Reading the interface between a minibinder and a bacterial oxidoreductase

The starting design is a helical minibinder of 94 residues that lays its fourth helix across a bacterial SDR family oxidoreductase, with smaller contributions from the other helices and a loop. All structures and effects on binding here are computed predictions, not measurements.

The target sequence: MSDAPAGLTGRVVVVTGGTQGLGAETARLAAIRGAAGVAIVGRDPDRGAAVVAELQAAGTDALFVAAELGAPDAADHVMAAVDQRFGVVHGLVNSAAATDRGGIWDTTASLFDRLLAVNVRAPLLLTQAAARIMRREGVDGSIVNIGSVSGYGGDVFLLPYAVSKGALHALTRNVAFALMRDRIRVNLLNLGWMDTPAEDVTQRTWHGAGDDWLERAAERQPLGRLIDTTEAARTICFLLSSESGLMTGAVVDFDQSVLGSGSLSKPTAADVWPPTAEVER

The starting binder sequence: GLTVSEVLKQARDVFENGKPRKVLAEITGTSEDDVDNEDDSPEEKARKAKALEEHAKLVMKLVSENKDLTDDEFMLLKNFAIYLMQKKKRIEEQ

Structure prediction before any mutation:
Amino acid sequence: MSDAPAGLTGRVVVVTGGTQGLGAETARLAAIRGAAGVAIVGRDPDRGAAVVAELQAAGTDALFVAAELGAPDAADHVMAAVDQRFGVVHGLVNSAAATDRGGIWDTTASLFDRLLAVNVRAPLLLTQAAARIMRREGVDGSIVNIGSVSGYGGDVFLLPYAVSKGALHALTRNVAFALMRDRIRVNLLNLGWMDTPAEDVTQRTWHGAGDDWLERAAERQPLGRLIDTTEAARTICFLLSSESGLMTGAVVDFDQSVLGSGSLSKPTAADVWPPTAEVER
Amino acid sequence: GLTVSEVLKQARDVFENGKPRKVLAEITGTSEDDVDNEDDSPEEKARKAKALEEHAKLVMKLVSENKDLTDDEFMLLKNFAIYLMQKKKRIEEQ
């Protein structure tokens, strides 16, 4: 912690959605940064066991907790398992999400309720349970919610997801304020479009043709690429660590669109000024 | 086969024009009343799931072949393919 950037020495960190993608990368980086314990939460026991084995082989005490986060008692079960194994919680990363697409004409009550249960209620109840342990043990806590720039409003196919991520913005601010006297910070990282090989639906759909669309997607971005899971994980670890200082209630946009600016579409990579000889000479 | 303009219309019909059941019925070869029939046999569920998957692959093949799509059209079709795969997954989980 003292000499390492965003160090997590001696800390116990819980990561939901930790069996793949950003959550797994965050769990790996937390271990590299010195975490004393890492708990990952997910639905897939094989992926969970693989991540735990990796962390344990690297010398980090690790636990997989199988849970369906849409279930109303899932948060208590997760945190009871974490408490039994580690006796403390210092960090919580709410990275699990349901991502079902839907628009105004086809979003059902059951779909809407499920997305809110996973994307909003689970972070709320996990934060509640983690905060009780943090307060009991008298530790400084840090909670990071993974949001989306779609929380500001998404396209026509993202309705229930966008609503859930907007609710998470409000939840983050309300809970951050409520937990200040407990020395528990709560921040949110809004992600734009991320390059993850782990989105199972996308990979199966585009196997063979998927590489072409990913390159095309990258070329449409101002900086010529999608967000890398490692860079997002570094930001999460910064927010978990003492290096983020007094930051609480922050909604941090990690995206190339700079929402709310400009009257035209964001530039593509082709529109971005290259480092020209004029600039360099 | 279907053109990129036809799949764009399908995606808009689902997300914008209030016709999601019509589109899903067309893709799965069923009536609108049967699109989400939980009492389907395992064989019928497998057939619907396969139809949805094949259509999602077709949509993305058309996306890769059409260099003239606007950013909005590209995103709409990408998310339509994801939508179809999520419908497939929901059927398989029944």

Along the binder's fourth helix, F74, K78 and A81 lie against a group of target tryptophans, W193, W206 and W213, while N79, Y83 and Q86 hydrogen-bond to the target loop running from T99 to D106. On the binder's first helix, F15 rests on target V156 and F157. Each variant is made from, and compared with, the best design so far, called the parent sequence.

If F15Y/E16M/F74Y were adopted, would it be worth keeping? No, predicted binding declines. Binder Y15 keeps the contacts of F15, and M16 keeps a backbone hydrogen bond to target W105 but leaves V156. Binder F74 touches target W193, W213, R216, A217 and R220, whereas Y74 retains only R216. The added hydroxyl may fit poorly among these side chains, though the swaps cannot be judged separately.

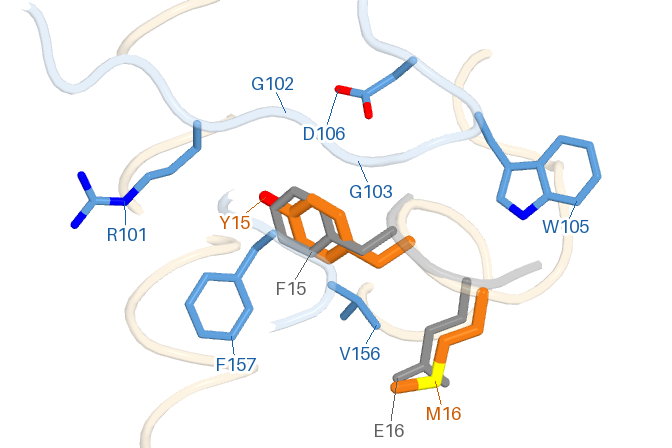
F15Y and E16M near target W105, V156 and F157, with old side chains in gray, new ones in orange and target residues in blue. Only one of the repeated predictions is pictured each time, with dashes for its possible hydrogen bonds; the text goes by what most predictions agree on, which may be fewer bonds.

Could F15W boost the binder's affinity for the target? Yes, it is predicted to. The larger ring stays on target F157 and gives up V156, while binder F74 slips off target A217. The contacts do not explain the gain, although an indole may cover the F157 ring better than a phenyl does. F15W joins the parent sequence.

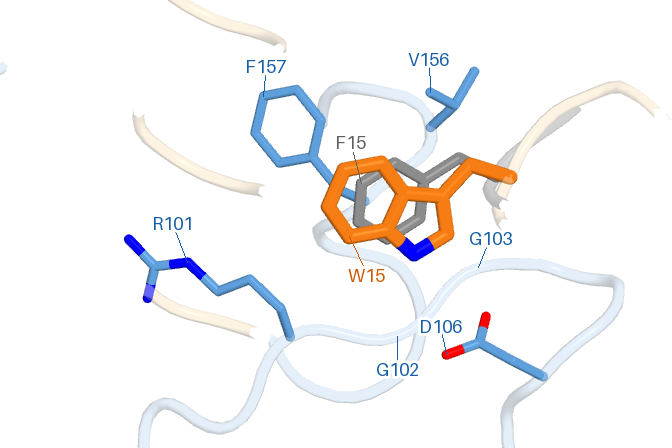
F15W beside target V156, F157 and the loop residues R101 to G103.

Is the E26K/E32D variant an upgrade or a downgrade? Neither; it is predicted to be a sideways move. Binder position 26 is on the second helix and 32 is in a loop, and neither has a steady contact with the target before or after. That is probably why even a charge reversal passes unnoticed, and the parent sequence stands.

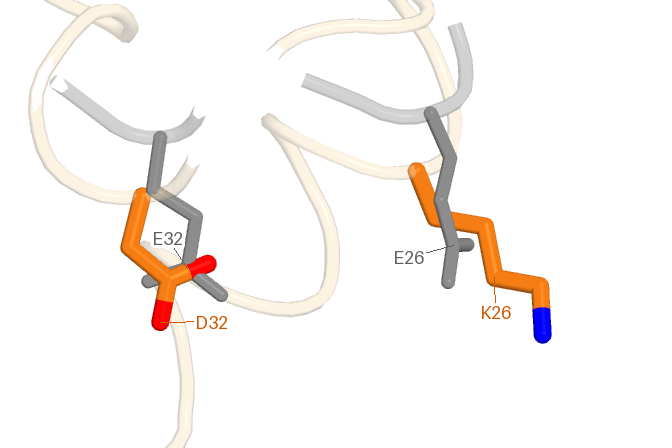
E26K and E32D, with no target residue close enough to be drawn.

If E16M/E53Q/M85G went into the binder, would the complex be more or less stable? About equally stable, as modelled. Binder M16 loses the backbone hydrogen bond to target W105 and only grazes W105 and V156. Position 53, on the third helix, stays clear of the target, and glycine at 85, on the fourth, removes the contact with target V201. These contacts seem dispensable, unless the effects cancel. The variant is set aside.

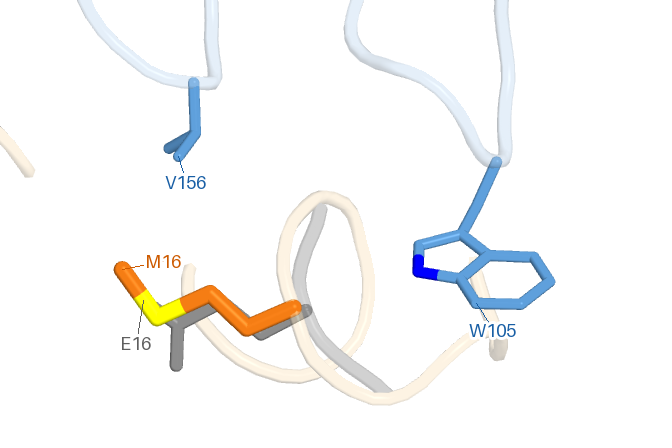
E16M beside target W105 and V156.

What's the verdict on E53N? Neutral, with predicted binding essentially unchanged. Neither the acid nor the shorter amide holds on to the target. Binder S64 picks up a hydrogen bond to the backbone of target A209 with no evident benefit, and the swap is not kept.

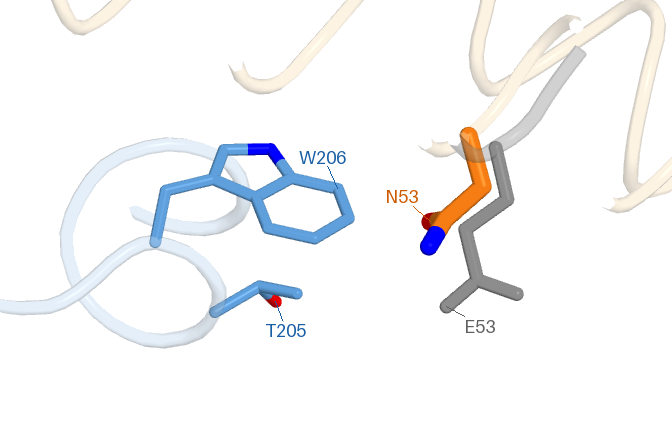
E53N with target T205 and W206.

Would N79Y/M85I be worth keeping? No, predicted binding falls sharply. In the parent sequence, binder N79 hydrogen-bonds to target R101 and lies against F157, while binder M85 meets target V201. The variant cannot be placed reliably on the target, so its contacts are unknown. Since position 85 has tolerated glycine, the likelier trouble is a bulky ring replacing a small polar side chain at 79, but a branched isoleucine could also contribute.

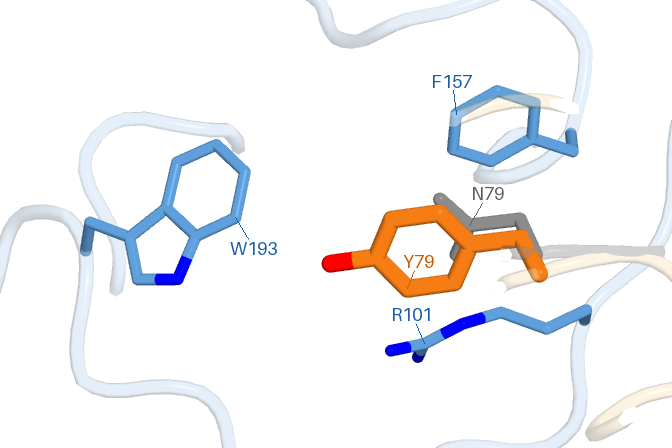
N79Y among target R101, F157 and W193.

Could E16Y strengthen binding? No, it is expected to stay level. Binder position 16 trades its backbone hydrogen bond to target W105 for packing against V156. This looks like an even exchange, and the parent sequence keeps E16.

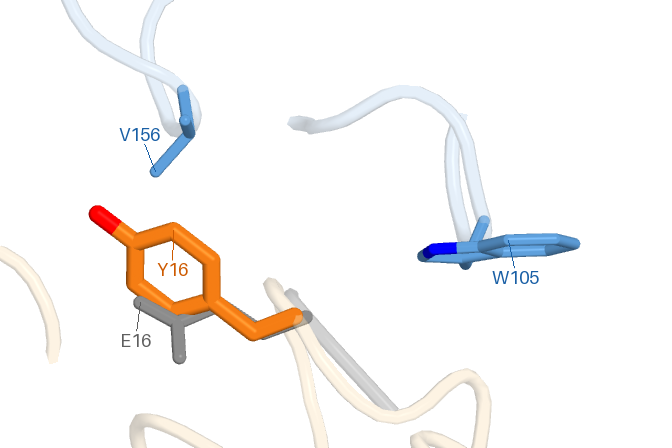
E16Y next to target W105 and V156.

Is W15I/K57W an upgrade or a downgrade? A large downgrade, by prediction. Binder I15 touches target G103 and V156 as well as F157, and W57, on the third helix, only brushes target T205, as the lysine does. Binder D71 stops packing against target R220, but other contacts appear, so the contacts give no clear reason for the drop. Losing the broad aromatic face at 15 is a plausible cause, though W57 cannot be cleared.

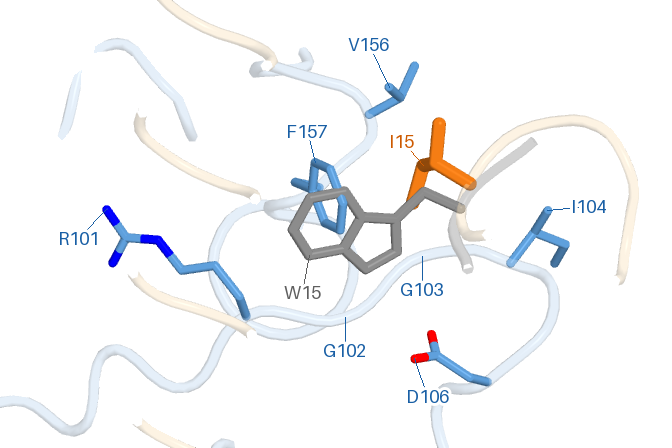
W15I with target G103, V156 and F157.

Would S64A make the complex more or less stable? About equally stable in the prediction. On the binder's third helix, the serine only skims target D212, and the alanine only skims A209. A new salt bridge between binder E93 and target R43 brings no net gain, so S64 stays.

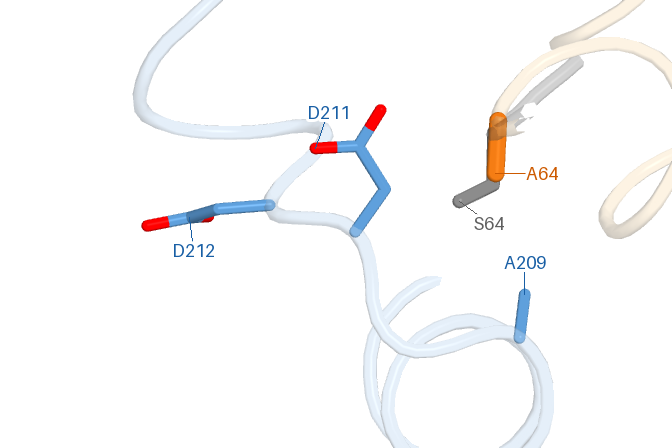
S64A near target A209, D211 and D212.

What's the verdict on E53Q/K78I? Favorable: predicted binding improves. Binder I78 lies against target W213, as the lysine does, and Q53 just reaches target T205. Nearby, binder F74 settles onto target A217 and binder A81 onto target W206. A nonpolar side chain probably suits this tryptophan-rich patch better than a charged one. The earlier neutral results involving position 53 point toward K78I without isolating it. Both swaps enter the parent sequence.

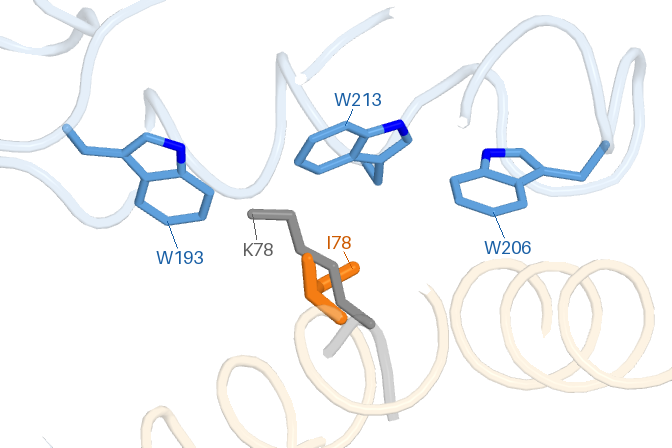
K78I among target W193, W206 and W213.

If Q53E/Y83H/M85P were adopted, would it be worth keeping? No, computed binding declines steeply. Binder H83 preserves the tyrosine's contacts with target R101 and D106 and adds a hydrogen bond to the R101 backbone, while position 53 remains marginal. Binder M85, which in this parent sequence rests on target T202, T205 and W206, becomes a proline that hardly reaches T205. Proline lacks the backbone NH that a helix needs, so it may distort the fourth helix. In keeping with that reading, neighboring Q86 loses its hydrogen bond to target T99.

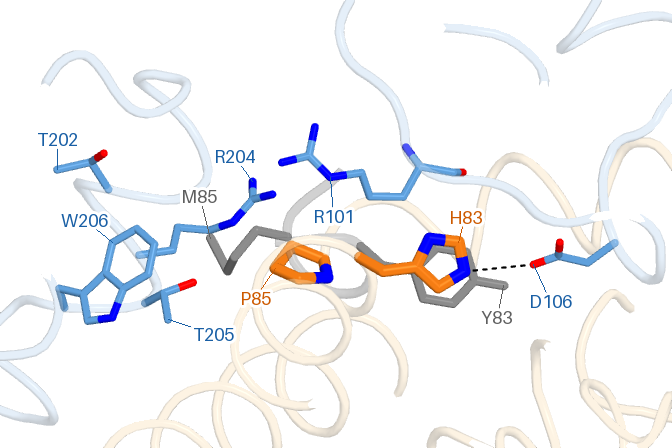
Y83H and M85P with target R101, D106, T202, T205 and W206.

Could E16M/M85G/K89E boost affinity? Yes, the prediction is for stronger binding. Binder K89, on the fourth helix, sits near the like charge of target R43, whereas E89 forms a salt bridge with target R204. Binder M16 makes only glancing contact, and G85 gives up most of the methionine's packing, while binder K57 and I82 gain contacts with target A209 and V201, respectively. Turning repulsion into attraction is the likeliest explanation, since E16M and M85G appear in an earlier neutral variant, but K89E is not tested alone. All three are carried forward.

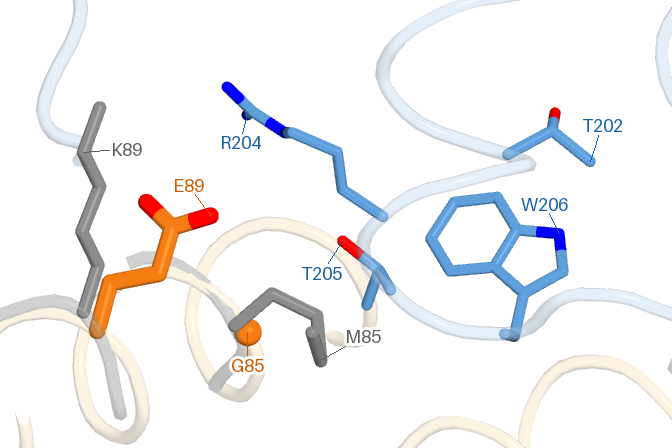
M85G and K89E beside target T202, R204, T205 and W206.

Is D71A an upgrade or a downgrade? Neither, as predicted binding hardly moves. Near the start of the binder's fourth helix, alanine gives up the salt bridge to target R220. That ion pair may be worth little, or new contacts from binder Q53 and K57 to target H207 may compensate. The parent sequence keeps D71.

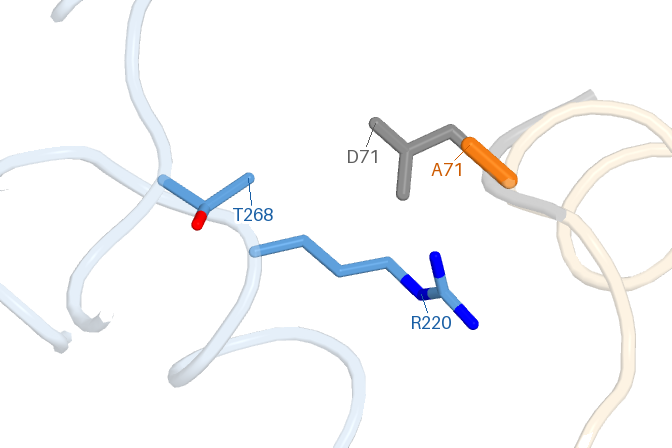
D71A with target R220 and T268.

With W15L/L76W/E89D in the binder, would the complex be more or less stable? Much less stable, as modelled. Binder L15 still meets target F157, W76 on the fourth helix touches both V156 and F157, and D89 still pairs with target R204. Elsewhere, binder S64 loses a hydrogen bond to target D212, and binder I82 leaves target V201. The direct contacts explain little, but a large drop again accompanies an aliphatic residue at 15, which suggests that the ring matters. Crowding at 76 could add to the loss.

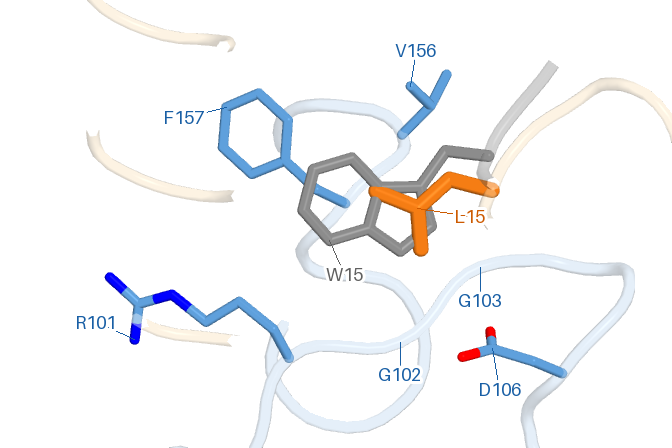
W15L near target G103, V156 and F157.

What's the verdict on T3S/M16Y? Neutral, with no real change in predicted binding. Binder position 3 lies in a loop with no steady target contact, and Y16 rests more firmly on target V156 than methionine does. Position 16 again seems tolerant, and neither swap is kept.

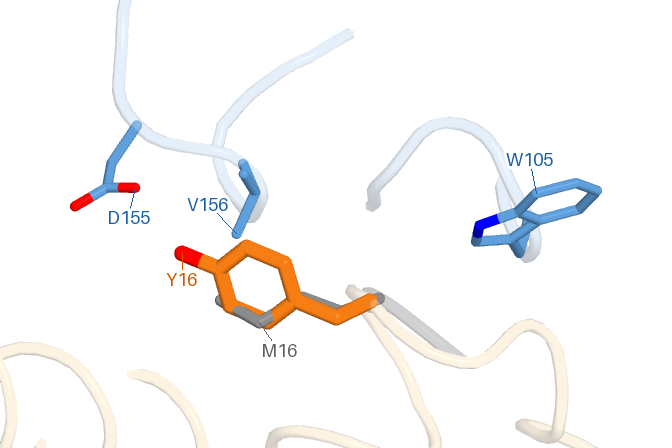
M16Y beside target W105, D155 and V156.

Would L76R/R90H be worth adopting? No, binding is predicted to weaken. Binder R76 stays on target F157 and gains a salt bridge with D155. Farther along the same helix, H90 loses the arginine's salt bridge with target D100, along with its closeness to the positive R114. Binder A81 and I82 also come off target W206. The new ion pair apparently fails to repay these losses, though either swap could be responsible.

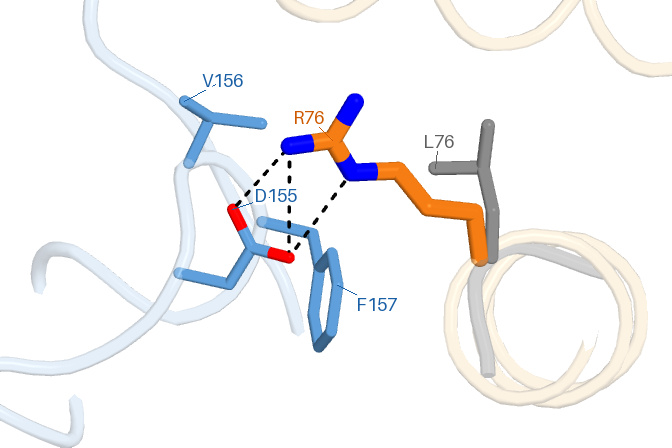
L76R next to target D155, V156 and F157.

Could V63A/I78T tighten binding? No, it is expected to loosen it. On the binder's third helix, position 63 hydrogen-bonds to target R216 through its backbone, and alanine keeps that bond. Binder T78, however, only grazes target W213, where isoleucine sits firmly. A smaller, more polar side chain probably covers the tryptophan less well, though V63A might also affect the binder's own packing. The parent sequence is unchanged.

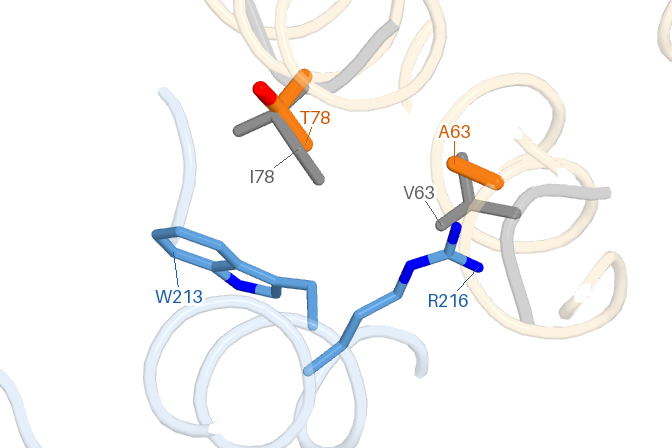
I78T and V63A with target W213 and R216.

The best design overall carries F15W/E16M/E53Q/K78I/M85G/K89E. It is predicted to bind far better than the starting design, and its interface is modelled with confidence.

The final binder sequence: GLTVSEVLKQARDVWMNGKPRKVLAEITGTSEDDVDNEDDSPEEKARKAKALQEHAKLVMKLVSENKDLTDDEFMLLINFAIYLGQKKERIEEQ

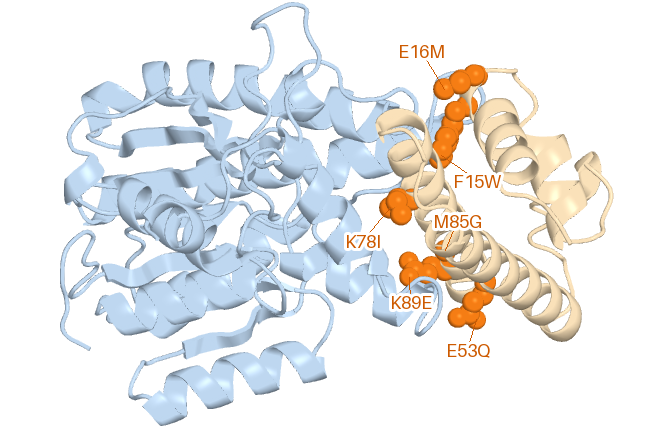
The whole final complex, with the target in pale blue, the binder in pale orange and the side chains that differ from the start as orange spheres.

Against this target, the predictions favor an unbroken fourth helix with nonpolar side chains facing the target's tryptophans. Isoleucine at binder position 78 meets target W213, binder M60, M75, A81 and I82 extend that surface, and binder F74 lies along target R216, A217 and R220. The clearest single preference is for tryptophan at binder position 15, against target F157. Among polar positions, the favored design keeps binder N79, Y83 and Q86 for hydrogen bonds to the loop around target R101, and has glutamate at 89 for target R204 and arginine at 90 for target D100. Binder positions 3, 16, 26, 32, 53, 64 and 71 appear to tolerate the swaps tried, and 85 accepts glycine.

The warnings are less certain, because each comes from a variant with several swaps. The predictions disfavor designs with an aliphatic residue at binder position 15, tyrosine at 74 or 79, tryptophan or arginine at 76, threonine at 78, proline at 85 or histidine at 90.